# Reshaping a minibinder against a ribonuclease P protein

The target is the protein component of ribonuclease P from Lentisphaerota, part of the enzyme that trims transfer RNA precursors.

Target sequence: MDKSCSKIGKELLQYGDASKKINCFFRLKSEFDFVKNNSVKHVSKSMIILFADSEKEHLKIGIICGRKFCNKAVVRNRVRRIIKESFRLLWNNIKPAKLLIIPRRGAECLKTQDIQRELISTLKRMNLWKEEQTL

The site spans an N-terminal helix, its flanking loops and parts of the neighboring structure, mixing hydrophobic side chains with many lysines and arginines. The binder has 89 residues and four helices.

Starting binder: SSKEAAYRRLMRIARDKAEKYLKSGEMSVAELIDDANKMYESGMVDLMYGALGTAEWLEANMSPADKKKYGKEAKDMIDDLKEDLAGAN

Predicted complex (target, then binder):
Amino acid sequence: MDKSCSKIGKELLQYGDASKKINCFFRLKSEFDFVKNNSVKHVSKSMIILFADSEKEHLKIGIICGRKFCNKAVVRNRVRRIIKESFRLLWNNIKPAKLLIIPRRGAECLKTQDIQRELISTLKRMNLWKEEQTL
Amino acid sequence: SSKEAAYRRLMRIARDKAEKYLKSGEMSVAELIDDANKMYESGMVDLMYGALGTAEWLEANMSPADKKKYGKEAKDMIDDLKEDLAGAN
């Protein structure tokens, strides 16, 4: 049996009316490892962004915010939240890619708007920014 | 709405299958968590509701030993799925 496919997921497809894909965050260790090993590194003031070319259909993002960044769970959780919120607000402006986001020291002092501005600038330099376009 | 009812049906079906597979021994808690992560990673809304149903059932029904090991992961997955799916509809 193909180990990459969900058993329950395959069974659910017979009951679904239509499959809509959305941009999402990935959680599997294999996805993190893939990006770590197959990426181009881009550095901004507050974040390291690892970019891997991927499927054409949607954007997938992982966030590494571990104890090396900060040993306080409250701080790590807040930084993860503002990065996720920033990406959710920008979903439709980012080309399909696999991105791994690693916050740098100082990110804990930022708000969502600060992260958004930095992301837009960086994604433009990476040629991953797309104009707000119908389609 | 009828769309919400369809998604709740998918969640129920996934929950029932997760229960069946765990009780029969066909899948372990670890395998069910991995299966839910694969559904989530697919990015397909129908499958993400399947992942939500599986994760919620596991979070509520795991043994104390398994909850100690996987409970946080199941809870985090539920929270993340709810946030992502709320943005979709």

All structures and binding outcomes here are computed, with nothing measured. Each trial mutates the reference, the highest-ranked design at that point, and is compared with it.

## 1. Lys38Arg, Asp46His and Glu73Asp

With Lys38Arg, Asp46His and Glu73Asp, the design ranks better and becomes the reference. In binder helix 2, Arg38 hydrogen-bonds to the backbone of target Ser4 rather than Lys3, keeps contact with Ser6 and reaches Leu28. Arginine's broad, flat tip may suit this combination of bonding and packing. Binder His46 only grazes the target, as aspartate did, and Asp73 retains a backbone hydrogen bond to target Arg27. Credit cannot be assigned to any single mutation.

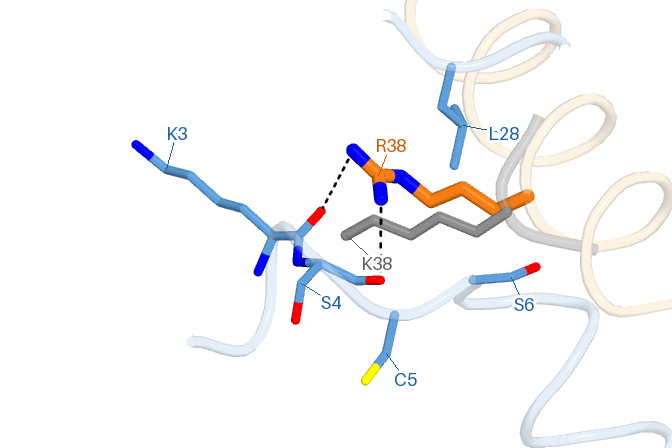
Lys38Arg near target Lys3, Ser4, Ser6 and Leu28, with the old side chain gray, the new one orange and target residues blue. These views use one predicted model apiece and draw its polar contacts as dashes; some don't hold up in repeat predictions, and the text doesn't count them.

## 2. Ala18Phe and Asn37Glu

The pair Ala18Phe and Asn37Glu ranks worse. Binder Phe18, in helix 1, now rests against target Ile8, while Glu37 turns a hydrogen bond with target Arg27 into a salt bridge. Both look attractive, but binder Tyr40 loses its hold on target Phe25. Local gains may come at the expense of the surrounding fit.

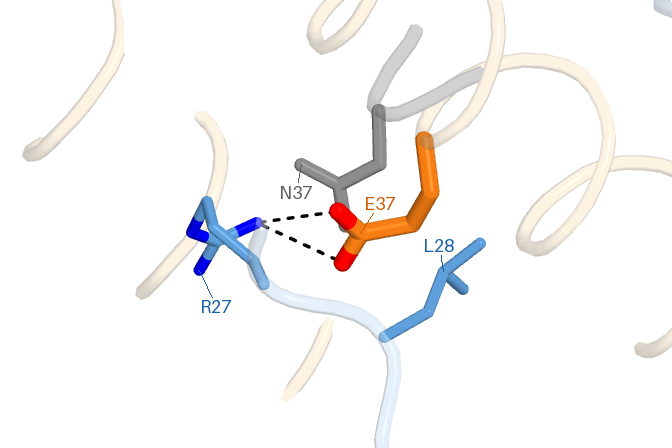
Asn37Glu beside target Arg27 and Leu28.

## 3. Ala18Arg, Glu41Arg and Ser42Tyr

Combining Ala18Arg, Glu41Arg and Ser42Tyr ranks far worse, and the complex cannot be modelled reliably. In the reference, binder Glu41 accepts hydrogen bonds from the backbone of target Arg27 and Leu28, which arginine's side chain cannot do. The other mutations add bulk where contact was marginal and may also contribute.

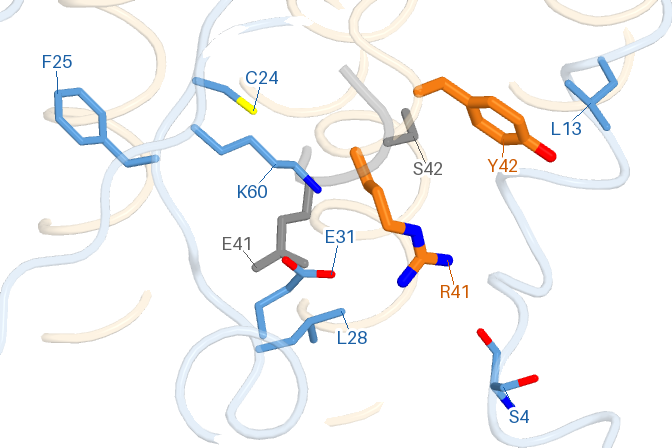
Glu41Arg and Ser42Tyr overlaid on the earlier design's pose, near target Phe25, Leu28, Glu31 and Lys60.

## 4. Lys20Glu and Lys72Ala

Lys20Glu with Lys72Ala ranks about the same, so the reference stays. Binder position 20 has no lasting target contact in either form. Ala72 removes a positive charge near target Arg80, but any relief may be offset elsewhere, as binder Lys17 loses its salt bridge to target Glu11.

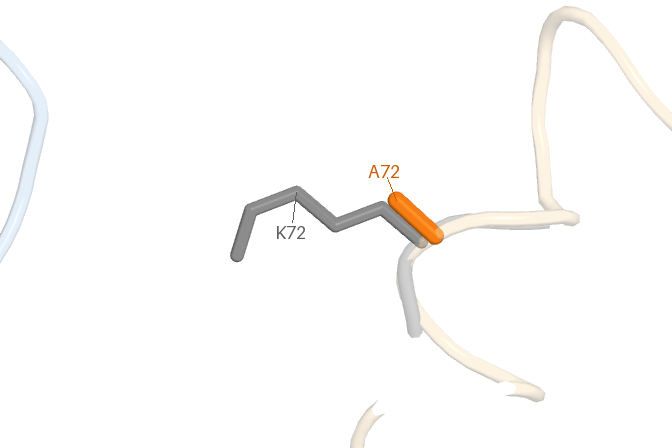
Lys72Ala, with the old binder overlaid on the new pose and no target residue close enough to draw.

## 5. Leu32Met and Tyr40Phe

Introducing Leu32Met and Tyr40Phe in helix 2 makes the design rank worse. Binder position 32 loses a marginal contact with target Ile8. Lacking tyrosine's hydroxyl, Phe40 gives up the hydrogen bond to target Phe25 and touches only Arg27. Neighboring binder Glu41 also loses its bonds to the backbone of target Arg27 and Leu28, which may be the costlier change.

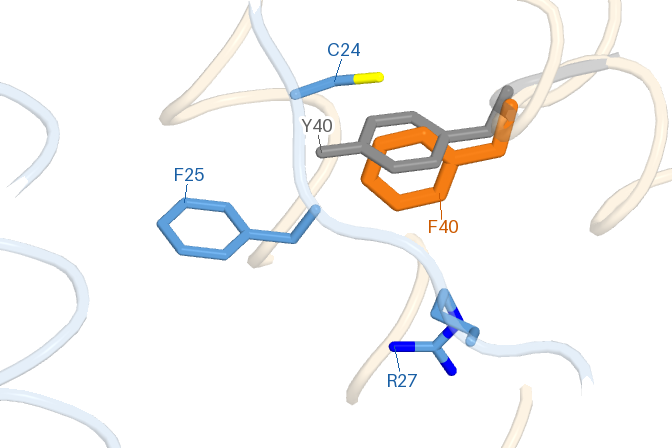
Tyr40Phe beside target Cys24, Phe25 and Arg27.

## 6. Asn37Gln and Gly50Glu

Asn37Gln plus Gly50Glu ranks far worse, leaving the binder's placement uncertain. Glutamine lengthens the side chain that hydrogen-bonded to target Arg27. Glu50, in binder helix 3, introduces bulk and charge near hydrophobic target Leu12. Either could disturb the fit.

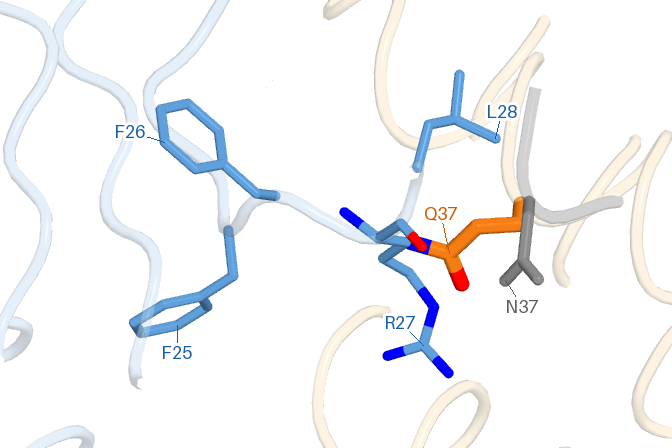
Asn37Gln overlaid on the earlier design's pose, near target Phe26, Arg27 and Leu28.

## 7. Glu41Asp and Glu83Arg

The variant carrying Glu41Asp and Glu83Arg ranks better and is the new reference. Binder Asp41 keeps the hydrogen bonds to the backbone of target Arg27 and Leu28. It gives up the salt bridge to Lys60 and no longer presses against Glu31, although that like charge remains close. A shorter acid may fit this loop more comfortably. In helix 4, Arg83 still lies against target Arg88 but now shares its charge, so its contacts offer no clear explanation for the gain.

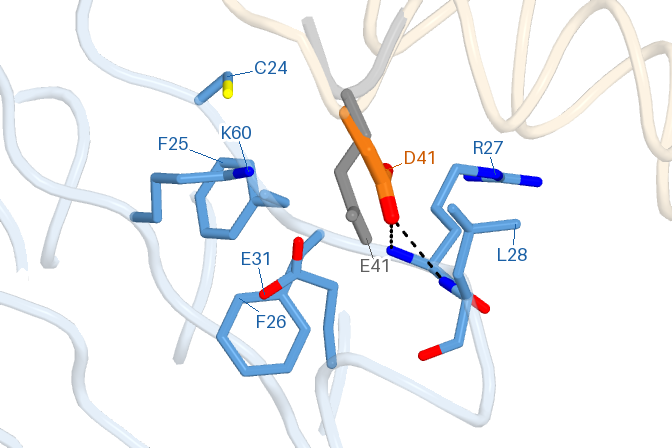
Glu41Asp among target Phe26, Arg27, Leu28, Glu31 and Lys60.

## 8. Arg38Lys and Arg83Glu

Restoring the starting residues through Arg38Lys and Arg83Glu ranks far worse. Binder Lys38 touches target Ser6 but loses Leu28 and the hydrogen bond to Ser4. Glu83 scarcely reaches target Arg88 despite their opposite charges, and binder Tyr40 loses contact with target Cys24 and Phe25. At least one of the arginines appears valuable.

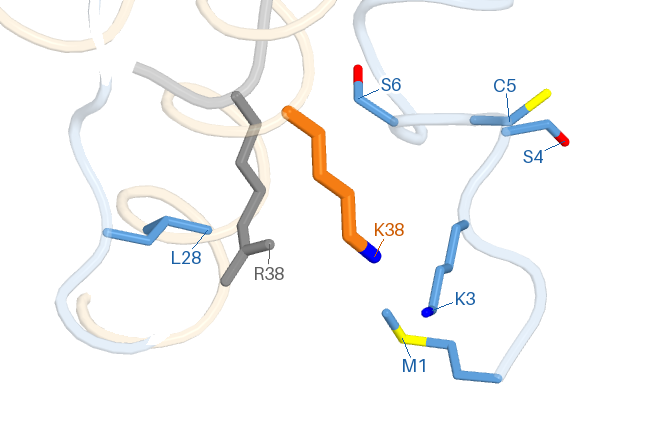
Arg38Lys near target Lys3, Ser4, Ser6 and Leu28.

## 9. Asp35Val and Met44Asp

With Asp35Val and Met44Asp, the design ranks far worse and has no dependable docked structure. Binder Asp35 hydrogen-bonds to target Ser6 and the backbone of Lys7 and Ile8, capping the start of a helix, a role valine cannot fill. Asp44 also replaces a hydrophobic loop residue that lay against target Ala18 and Lys21.

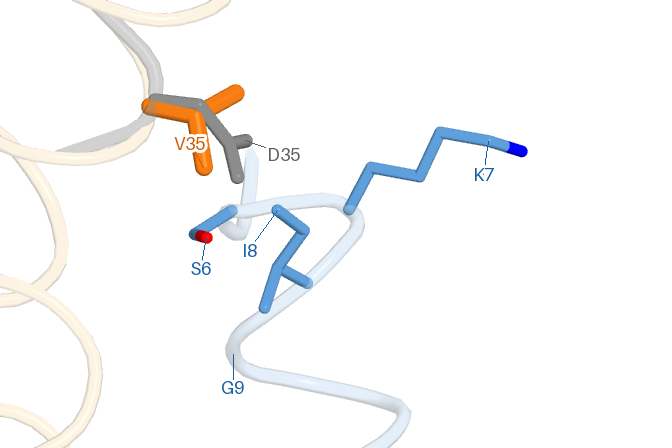
Asp35Val overlaid on the earlier design's pose, beside target Ser6, Lys7, Ile8 and Gly9.

## 10. Gly43Trp and Asp84Met

Gly43Trp together with Asp84Met ranks far worse, and no trustworthy binding geometry emerges. Binder Gly43 pairs its backbone with that of target Ile22, an approach that may leave no room for tryptophan. Met84 removes the acid that formed a salt bridge with target Arg88.

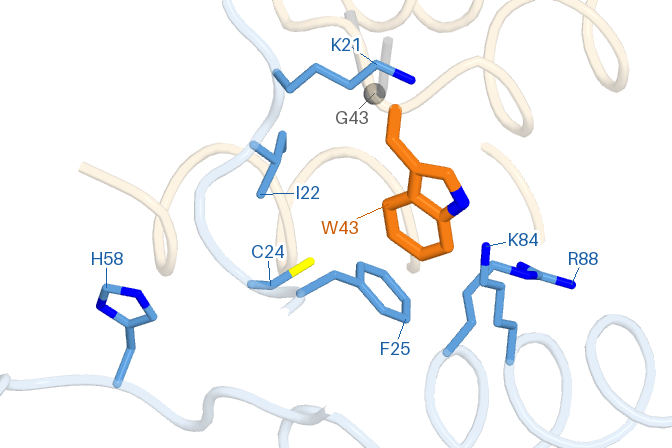
Gly43Trp near target Lys21, Ile22, Cys24 and Phe25.

## 11. His46Gln and Asp80Leu

The mutations His46Gln and Asp80Leu rank far worse, with the complex left unresolved. In the reference, binder His46 rests against target Gly16 and Ala18, while Asp80 forms salt bridges with target Arg27, Lys84 and Arg88. Putting leucine in that positive cluster is a plausible cause, though losing the histidine ring may matter too.

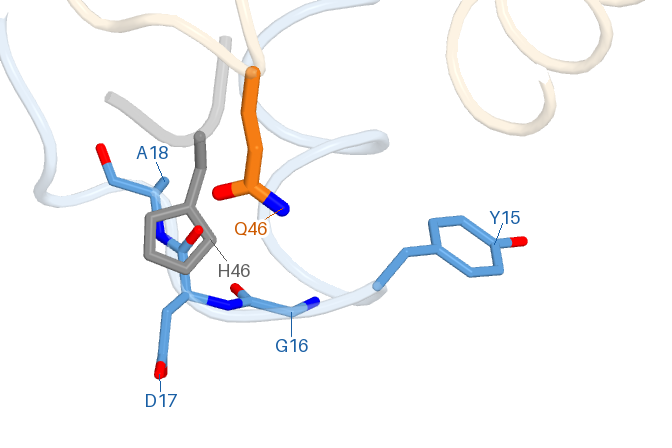
His46Gln beside target Tyr15, Gly16, Asp17 and Ala18.

## 12. Arg38Tyr and Val45Leu

Arg38Tyr paired with Val45Leu ranks far worse, and the model finds no convincing placement. Tyrosine may be too rigid to reproduce binder Arg38's contacts with target Ser4 and Leu28. At the start of helix 3, the larger Leu45 could disturb valine's fit against target Ile22 and its backbone pairing with target Lys20.

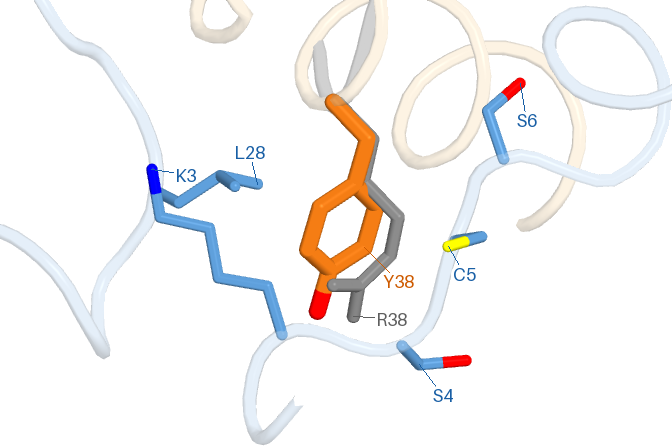
Arg38Tyr overlaid on the earlier design's pose, near target Ser4, Ser6 and Leu28.

## 13. Tyr40Met and Trp57Met

After Tyr40Met and Trp57Met, the design ranks better and takes over as the reference. Binder Met40 touches only target Arg27, as Phe40 did in trial 5, so tyrosine's hydrogen bond is evidently dispensable. Position 57 makes no lasting target contact before or after. Elsewhere, binder His46 gains hydrogen bonds with target Ser19, and Ala14 meets target Leu12. The flexible methionines may let the binder settle differently, but their effects cannot be separated.

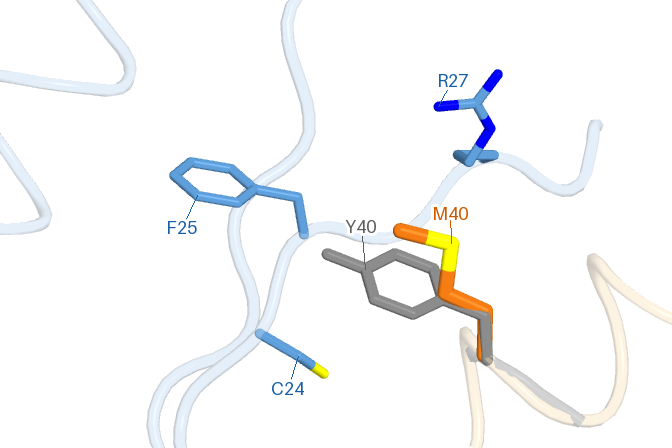
Tyr40Met beside target Cys24, Phe25 and Arg27.

## 14. Val45Ala, Leu47Phe and Asp73Gln

Together, Val45Ala, Leu47Phe and Asp73Gln rank far worse. Binder Ala45 still touches target Ile22, Phe47 adds contact with target Leu13, and Gln73 loses only a faint contact with Arg27. These changes explain little. However, binder Asn37 and Arg38 leave target Leu28, and His46 loses its bond to the backbone of target Ser19, suggesting an unfavorable shift.

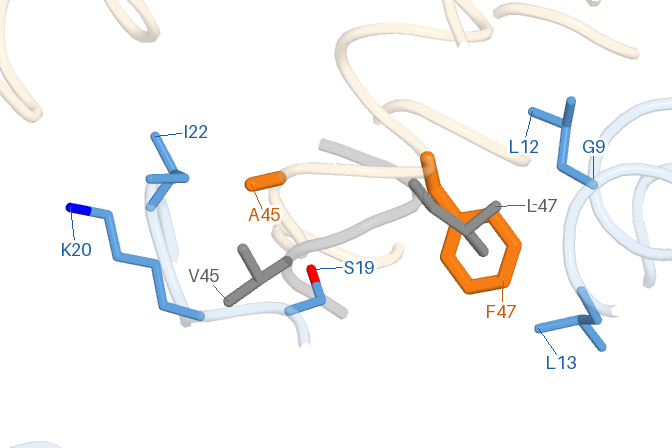
Val45Ala and Leu47Phe near target Gly9, Leu13, Ser19 and Ile22.

## 15. Lys17Arg and Tyr21Val

Changing helix 1 by Lys17Arg and Tyr21Val ranks far worse. Binder Arg17 preserves the salt bridge to target Glu11. Val21, however, loses tyrosine's packing against target Lys7, Ile8 and Glu11, along with its hydrogen bond to Glu11. The missing ring and hydroxyl are the likelier cause.

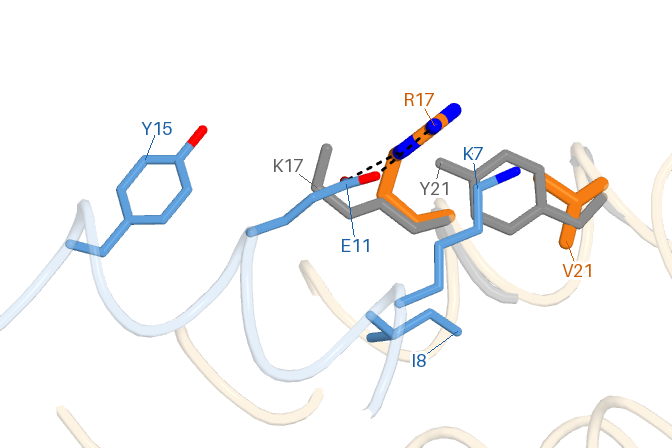
Lys17Arg and Tyr21Val facing target Lys7, Ile8, Glu11 and Tyr15.

## 16. Leu10Ile, Val45Trp and Asp76Tyr

The combination of Leu10Ile, Val45Trp and Asp76Tyr ranks far worse and yields no reliable complex. Binder Ile10 reshapes a side chain that met target Tyr15, and Tyr76 removes an acid near target Arg27. Trp45 may crowd target Ile22. Alanine, leucine and tryptophan at position 45 all appear in poorer variants, though never alone.

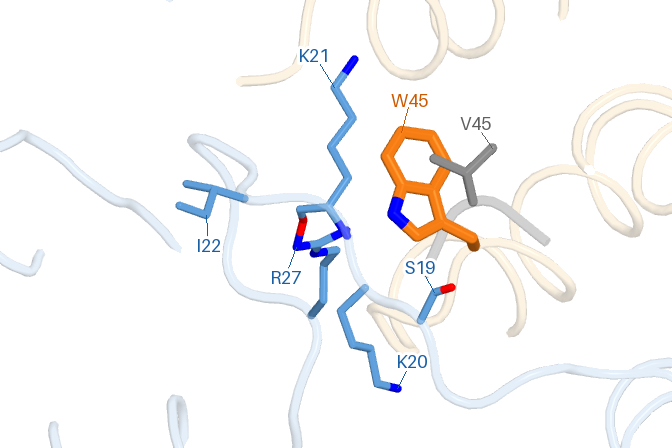
Val45Trp near target Ser19, Lys20, Lys21 and Ile22.

## What the target wants from a binder

The best design comes from trial 13 and carries Lys38Arg, Tyr40Met, Glu41Asp, Asp46His, Trp57Met, Glu73Asp and Glu83Arg. It ranks far better than the start, with a confidently predicted interface.

Final binder: SSKEAAYRRLMRIARDKAEKYLKSGEMSVAELIDDANRMMDSGMVHLMYGALGTAEMLEANMSPADKKKYGKDAKDMIDDLKRDLAGAN

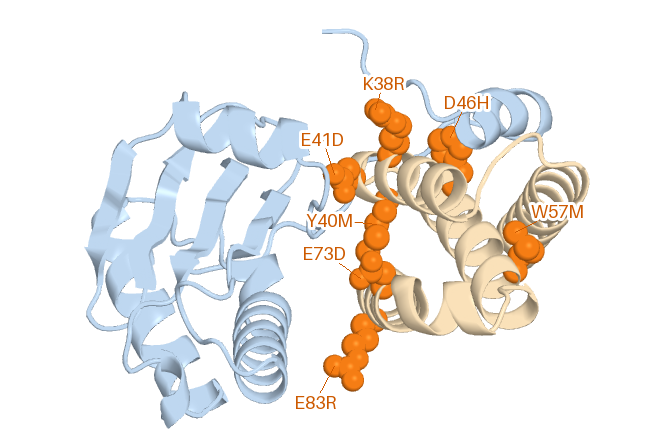
The final complex, with the target pale blue, the binder pale orange and side chains that differ from the start as orange spheres.

The predictions favor short polar side chains at the target's exposed backbone: binder Asp35 at the helix start around target Lys7, and Asp41 at target Arg27 and Leu28. Nearby, they favor binder Asn37 and Met40 against target Arg27, with Arg38 reaching Ser6 and Leu28.

Along the target's N-terminal helix, the favored binder residues are hydrophobic ones such as Leu10, Ile13 and Leu47, plus Tyr21 and a positive charge at position 17 facing target Glu11. At the following target loop, binder Gly43 and Val45 fit closely against Ile22, while His46 bonds to Ser19. Binder Asp80 and Asp84 complement the target's positive cluster around Arg88, although the neighboring Arg83 shows that charge matching is not the whole story.

The predictions argue against adding bulk at binder positions 43, 45 and 50, removing the acids at 35, 41, 80 and 84, or shrinking Tyr21. Because every trial combines mutations, these preferences remain inferences about individual positions.